# Antibody recognition of a DUF3107 protein

The target is a small DUF3107 domain-containing protein from Actinomycetota. Its site comprises a helix, the loop that follows it, and a neighbouring short helix and strand. The binder is an antibody Fv, numbered sequentially along each chain. All structures and binding outcomes described here are computational predictions, not measurements.

Target sequence: MDIRIGVSHATREISLEMPDDDKSISKTKSAVEAALAGESAILWLTDKRGKETAIPSAKIAFVEFGAPNGDRKMGFGS

Starting Fv: VH: QVQLVQSGAEVKKPGASVKVSCKASGYTFSIHRINWMRQAPGQGLEWMGWISPLLIKTKYADKFQGRVTFTLDTSISTAYMELSRLRSDDTAVYYCARIDRASLGFAYWGQGTLVTVSS VL: DVVMTQSPLSLPVTLGQPASISCRSSQSLVDKDGNTRLHWYLQKPGQSPQLLIYKASNRASGVPDRFSGSGSGTDFTLKISRVEAEDVGVYYCMQNIQSPYTFGQGTKLEIK

Modelled complex:
Amino acid sequence: MDIRIGVSHATREISLEMPDDDKSISKTKSAVEAALAGESAILWLTDKRGKETAIPSAKIAFVEFGAPNGDRKMGFGS
Amino acid sequence: QVQLVQSGAEVKKPGASVKVSCKASGYTFSIHRINWMRQAPGQGLEWMGWISPLLIKTKYADKFQGRVTFTLDTSISTAYMELSRLRSDDTAVYYCARIDRASLGFAYWGQGTLVTVSS
Amino acid sequence: DVVMTQSPLSLPVTLGQPASISCRSSQSLVDKDGNTRLHWYLQKPGQSPQLLIYKASNRASGVPDRFSGSGSGTDFTLKISRVEAEDVGVYYCMQNIQSPYTFGQGTKLEIK
Repeated sequence: MDIRIGVSHATREISLEMPDDDKSISKTKSAVEAALAGESAILWLTDKRGKETAIPSAKIAFVEFGAPNGDRKMGFGS
Repeated sequence: QVQLVQSGAEVKKPGASVKVSCKASGYTFSIHRINWMRQAPGQGLEWMGWISPLLIKTKYADKFQGRVTFTLDTSISTAYMELSRLRSDDTAVYYCARIDRASLGFAYWGQGTLVTVSS
Repeated sequence: DVVMTQSPLSLPVTLGQPASISCRSSQSLVDKDGNTRLHWYLQKPGQSPQLLIYKASNRASGVPDRFSGSGSGTDFTLKISRVEAEDVGVYYCMQNIQSPYTFGQGTKLEIK
């Protein structure tokens, strides 16, 4: 599952290739949702290759799931 | 800018149901929770719960469990709160609100919807 | 449930004088990340609540610097250094460290 994350004050997006099984998709969405809801201060994601990415929740500008065809997808409300 | 616009005031009889809408704009509706609060006349604010569009999940305060239902229509960026088996002490202004990640507080509120329950 | 207790519930103040509102929680509001999950709202007559102070001591956008918040743990204070006519309304403290999120009873500030 591809995920794109915009970060405040950064000029580039973070792109991650996340695991595609149903449990991993659910885990990824739950982590993102908790960060956006203010329940965690840091969004931790581990991609399918084992690379860990940490993003301060307050710095997340947008999150896009399953980025199709290179189009940018809807970013975040403030 | 973020806006939450609610449906108009309602008058209901005891035993009826009410459904309040909250239309969101200025942000990505599908990834942010909508919280619901109410305020009875002369009383403080009371949290009722939230709905998560991303997880398709709800959390209800225990007091409202079994009487309240939160739903969504993502195609029009709208959240709904339905309260059933209304009583006179359900008379209140009902608010939708959203947390801001930087502050962790409710930075965005709807204008409120007065629901009056009288016989 | 976290109980939020405000005092006073009614606060008549002479224009230009300071005001102070107390809020106490039944448990610590410091979360696992070190954030103090205590927020203050002002509800002006006929309006929705508006965020005034967040995380105990930070002014929300557009809030004048005569407003300040302090405290940590379980005891919190909102201060207005010089009350102006536009400050009239009901002030609420609120915790969102855990469900259910709970508010204080409110403090009605009036110019006497």

At the outset, the heavy-chain loops lie mainly against target helix residues K29, E33, L36 and A37, while light-chain CDR-L1 meets the target loop at G38 and A41. Each variant is built on, and compared with, the current lead.

## The rim of CDR-H1 and CDR-H3

With heavy-chain S30T+A102E, predicted affinity rises, and the variant becomes the current lead. Position 30 has no steady target contact in either form, and position 102 only grazes target A58. The pose shifts, however: heavy-chain S52 now rests against target E33, and heavy-chain R101 gains contact with target A58 and a hydrogen bond to the target L36 backbone. The benefit may be indirect and cannot be assigned to either swap.

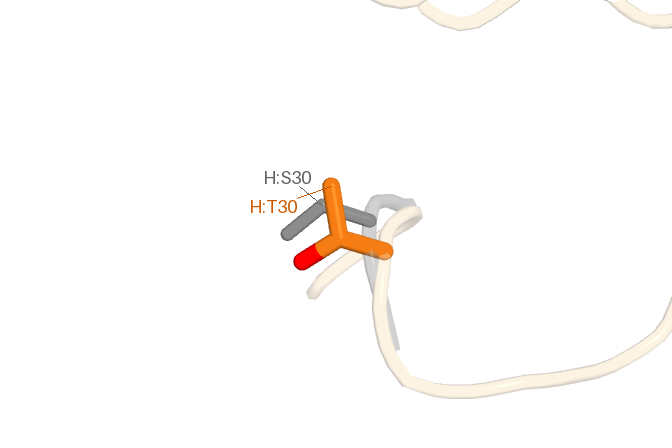
Heavy-chain S30T, with the old side chain in gray laid onto the new pose and the new one in orange; target residues, blue elsewhere, are too distant to draw. These views use one predicted model apiece and draw its polar contacts as dashes; the description keeps to bonds found in a majority of the models.

## CDR-H2 and the light-chain loops

Heavy-chain L54Y with light-chain K32Y+D33M is far less likely to bind, by the model. The CDR-H2 tyrosine adds target V32 to leucine's contacts with target E33 and F65. In CDR-L1, however, the hydrogen bonds from K32 to target S40 and from D33 to the target A41 backbone both vanish as the pose shifts. These polar losses may outweigh the added packing.

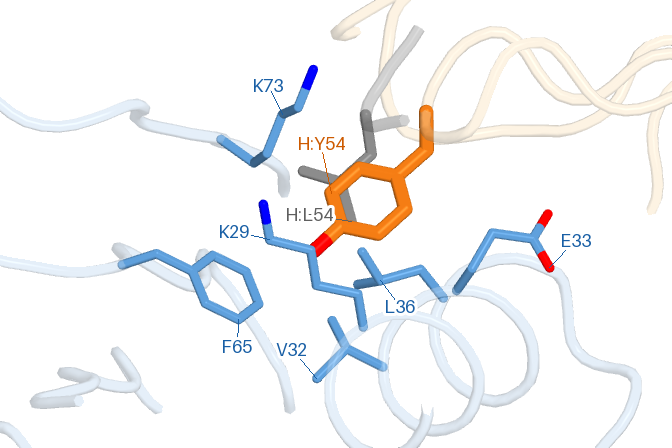
Heavy-chain L54Y beside target V32, E33, L36 and F65.

For light-chain D33M+Y101K, predicted affinity falls sharply. Methionine lies along target E39, S40 and A41 but loses aspartate's backbone hydrogen bond, and the CDR-L3 lysine gives up tyrosine's faint contact with target E39. The pose moves, undoing the current lead's recent gains. The missing hydrogen bond is again a plausible cause, though it is not isolated.

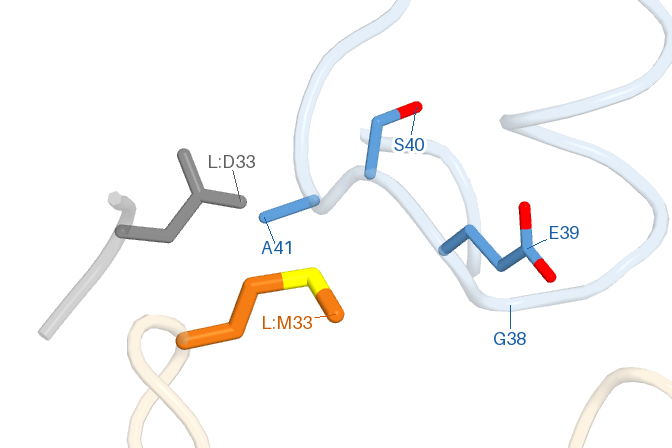
Light-chain D33M against target G38, E39, S40 and A41.

## CDR-H1 around target L36

Heavy-chain I31L is more likely to bind, by the model, and is carried forward. Isoleucine sits against target L36, whereas leucine, which branches farther from the backbone, only brushes target L36, A61 and F62. These contacts do not explain the gain.

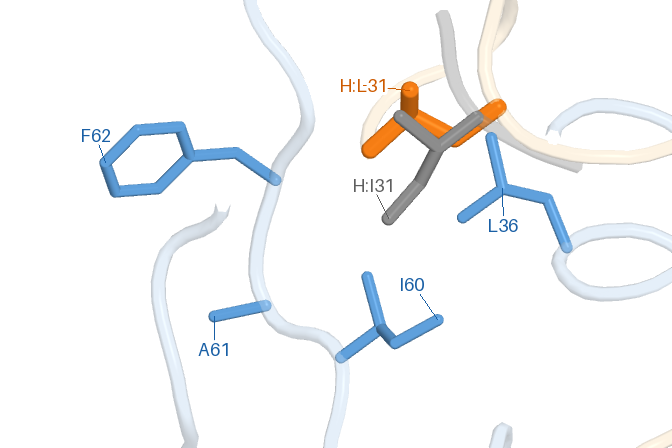
Heavy-chain I31L near target L36, I60, A61 and F62.

With heavy-chain H32Y, predicted affinity falls. Tyrosine presses on target L36, which histidine hardly reaches, and the pose shifts. Heavy-chain S52 loses its packing on target E33, and heavy-chain R101 loses its bond to target L36 and contact with target A58. The larger ring seems to gain its contact at the expense of others.

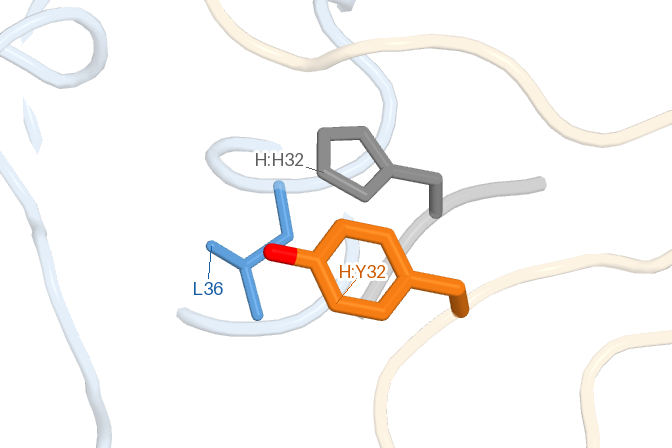
Heavy-chain H32Y next to target L36.

Heavy-chain L31S+E102F lowers predicted affinity steeply. Serine, like leucine, touches the target only lightly, while the CDR-H3 phenylalanine settles on target A58. Heavy-chain R101 loses that same contact, and light-chain R37 loses a hydrogen bond to the target E39 backbone. The ring may crowd R101, but the serine could also contribute.

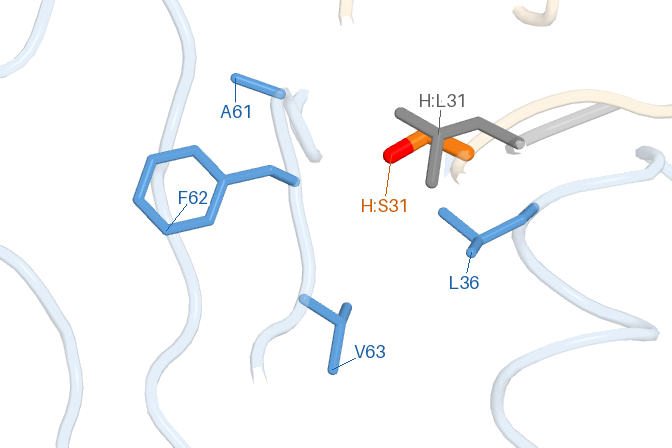
Heavy-chain L31S facing target L36, A61, F62 and V63.

## CDR-H3 at the end of the helix

Heavy-chain R101K with light-chain D33E+R37S makes binding much less likely, by the model. Lysine keeps arginine's hydrogen bond to the target I60 backbone but not the one to target L36. The glutamate touches target A41 without aspartate's hydrogen bond, and the short serine forfeits the bonds to the target G38 and E39 backbone. Every swap thus removes some grip on the target's main chain, which probably accounts for the decline.

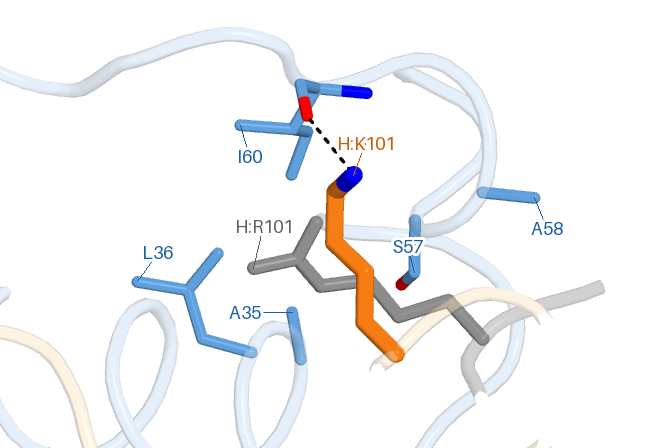
Heavy-chain R101K among target A35, L36, S57, A58 and I60.

For heavy-chain I99F+R101M+L104Q, predicted affinity falls a long way. In a shifted pose, phenylalanine covers target L36, A37 and G38, making more contact than isoleucine. Methionine preserves arginine's packing but neither hydrogen bond, and glutamine loosens leucine's contact with target G38. The extra nonpolar surface apparently does not compensate.

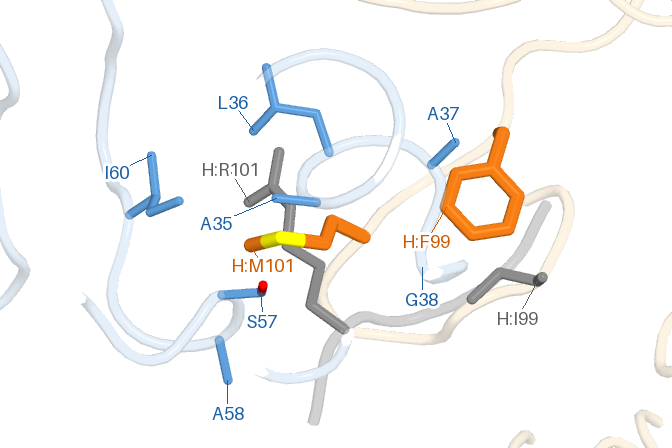
Heavy-chain I99F+R101M near target L36, A37, G38, S57, A58 and I60.

## The acidic patch at target E33 and E39

Heavy-chain R33H is far less likely to bind, by the model. This CDR-H1 arginine forms salt bridges with both target E33 and E39. Histidine, shorter and mostly uncharged, forms neither and lies against target L36 and A37 in an altered pose. The single swap suggests that these carboxylates call for a long, positive side chain.

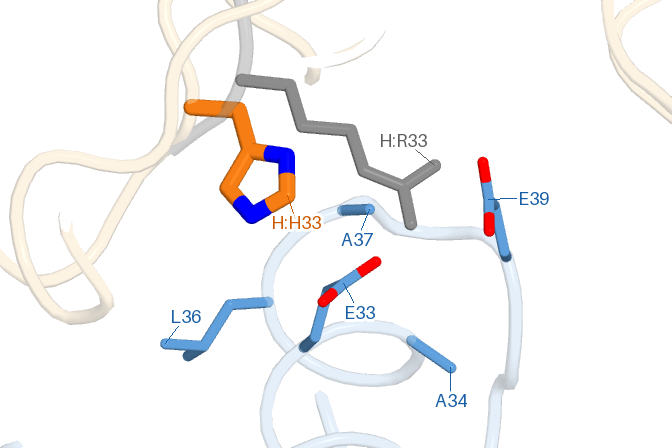
Heavy-chain R33H with target E33, L36, A37 and E39.

With heavy-chain S52L, predicted affinity drops sharply. The CDR-H2 serine sits against target E33 and hydrogen-bonds to it. The leucine variant has no reliable pose, so its contacts cannot be read, but a bulky hydrocarbon would be a poor substitute for a hydroxyl beside a carboxylate.

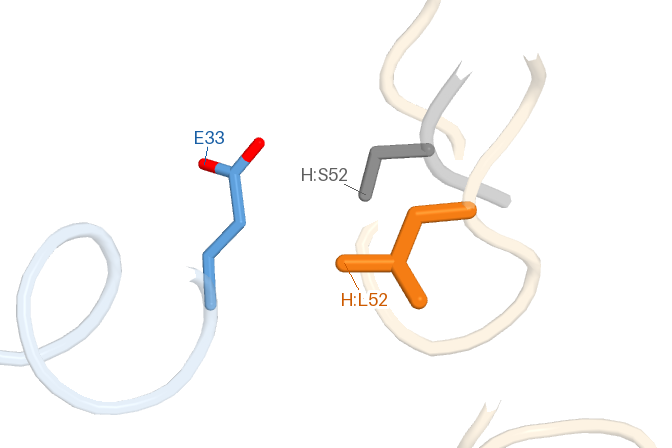
Heavy-chain S52L beside target E33.

## The helix flank and the target loop

Heavy-chain L54F+S103A with light-chain D33E raises predicted affinity and becomes the current lead. Where leucine contacts only target E33, phenylalanine also reaches target V32, L36, V63 and F65, a nonpolar patch between helix and strand. Position 103 has no steady contact before or after. The light-chain glutamate keeps the hydrogen bond to the target A41 backbone and adds one to that of I42.

Both the ring and the longer acid look useful, but neither is tested alone. Context probably matters, since the same glutamate makes neither bond when combined with heavy-chain R101K and light-chain R37S.

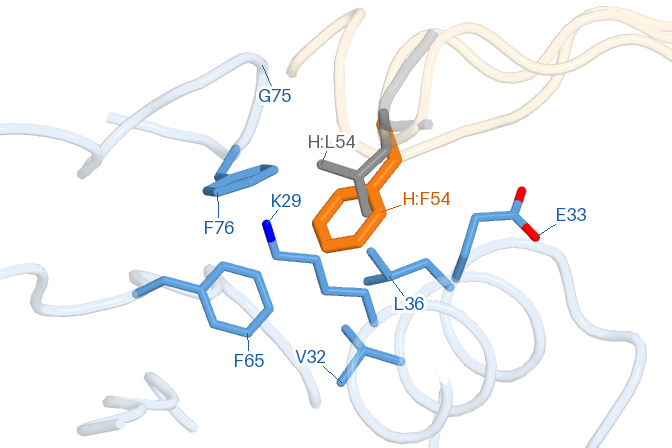
Heavy-chain L54F beside target K29, V32, E33, L36 and F65.

Heavy-chain L55D+L104Y with light-chain E33M is much less likely to bind, by the model. Leucine at heavy-chain 55 leans on target K29 and E33; aspartate loses the former and brings a negative charge close to the latter. Tyrosine simply retains the contact with target G38, and methionine gives up both backbone hydrogen bonds. Repulsion and lost bonds are the likely costs.

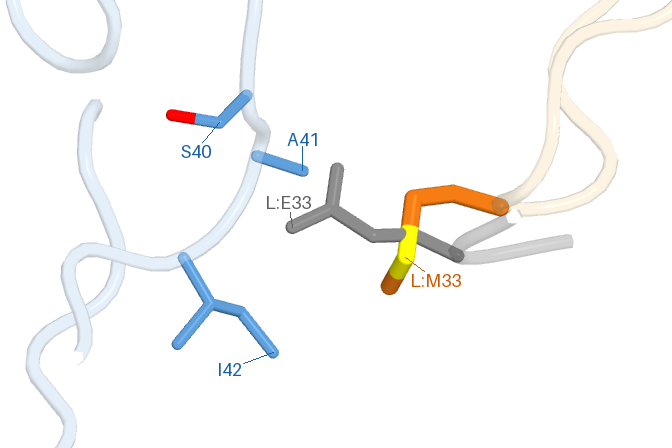
Light-chain E33M along target S40, A41 and I42.

## The surroundings of target L36 and A37

For heavy-chain H32R, predicted affinity falls steeply. Arginine turns histidine's glancing contact with target L36 into packing and a backbone hydrogen bond. Heavy-chain R101 loses its own bond there and gains one to the target S57 backbone, while heavy-chain R33 loses packing on target E39. As with tyrosine, a larger residue at position 32 appears to disturb R101.

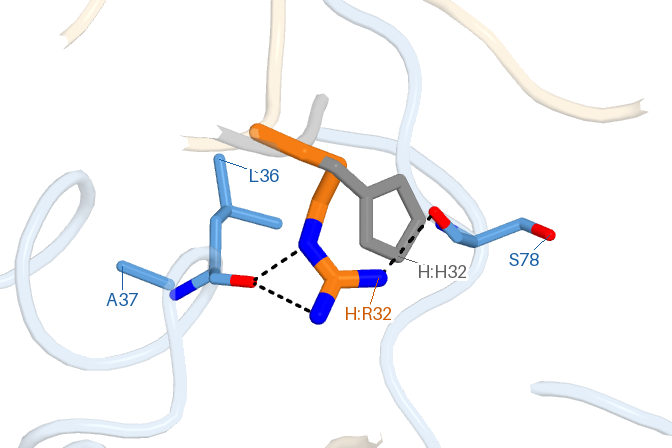
Heavy-chain H32R near target L36, A37 and S78.

Heavy-chain R101L is less likely to bind, by the model. Leucine retains the packing on target L36, S57 and A58 but cannot make arginine's hydrogen bonds. Heavy-chain H32 takes over a bond to the target L36 backbone, which may cushion the loss.

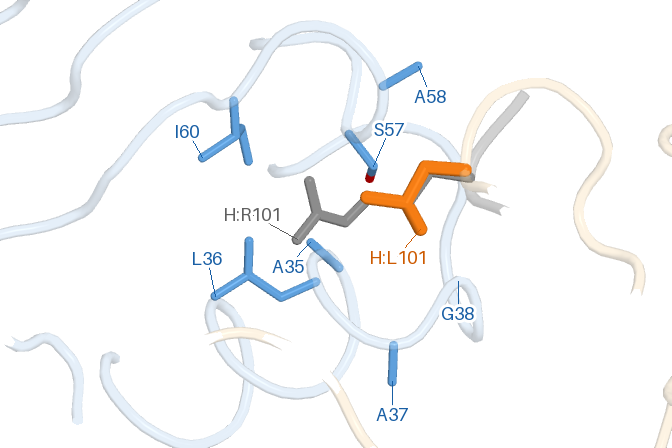
Heavy-chain R101L among target L36, S57, A58 and I60.

Heavy-chain S52H with light-chain N35Y brings a large fall in predicted affinity. Histidine keeps serine's hydrogen bond to target E33 and adds contact with target L36 and A37, while the CDR-L1 tyrosine firms up a faint contact with target A41. Heavy-chain L55, though, comes away from target E33. Crowding at position 52 would fit the leucine result too, but the contacts leave the cause open.

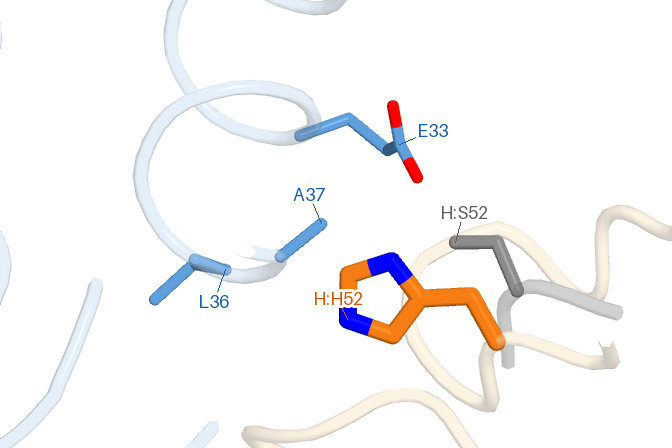
Heavy-chain S52H against target E33, L36 and A37.

With heavy-chain R101K alone, binding is far less likely, by the model. Lysine holds the bond to the target I60 backbone but loses the bond to target L36 and the packing on target S57. Its penalty exceeds that of leucine, so positive charge is not enough; arginine's shape and broad hydrogen-bonding group probably both matter.

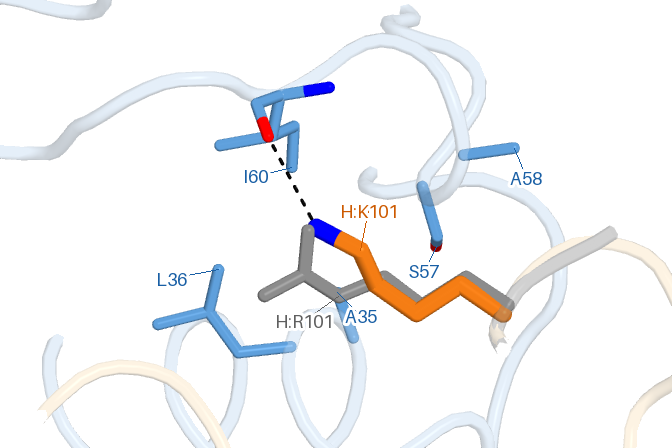
Heavy-chain R101K facing target A35, L36, S57, A58 and I60.

## The whole interface

The best design carries heavy-chain S30T+I31L+L54F+A102E+S103A and light-chain D33E. It is far more likely to bind than the starting Fv, by the model, and its interface is predicted with confidence.

Final Fv: VH: QVQLVQSGAEVKKPGASVKVSCKASGYTFTLHRINWMRQAPGQGLEWMGWISPFLIKTKYADKFQGRVTFTLDTSISTAYMELSRLRSDDTAVYYCARIDREALGFAYWGQGTLVTVSS VL: DVVMTQSPLSLPVTLGQPASISCRSSQSLVDKEGNTRLHWYLQKPGQSPQLLIYKASNRASGVPDRFSGSGSGTDFTLKISRVEAEDVGVYYCMQNIQSPYTFGQGTKLEIK

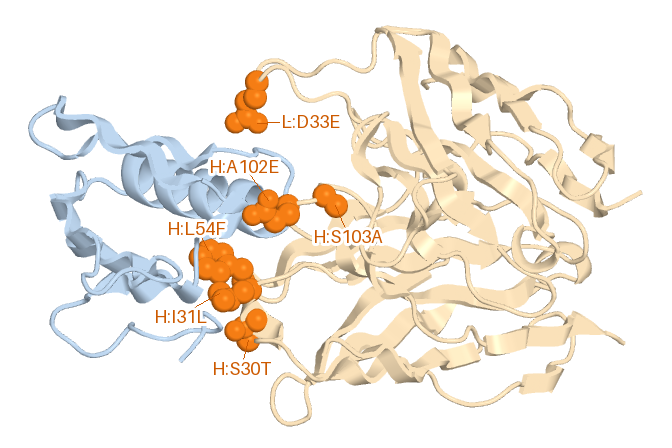
The final complex, with the target in pale blue, the binder in pale orange and side chains that differ from the start as orange spheres.

The predictions favor a binder that pairs with the target's acidic patch and hydrogen-bonds to its exposed backbone. Single swaps support arginine at heavy-chain 33 for target E33 and E39, arginine at heavy-chain 101 for the target L36 and I60 backbone, a small polar serine at heavy-chain 52, and leucine at heavy-chain 31.

Combined swaps point, less firmly, to phenylalanine at heavy-chain 54 on the nonpolar patch, leucines at heavy-chain 55 and 104, and an acid at light-chain 33 with arginine at light-chain 37 along the target loop. The predictions disfavor extra bulk at heavy-chain 32 or 52, negative charge beside target E33, and packing gained at the cost of backbone hydrogen bonds.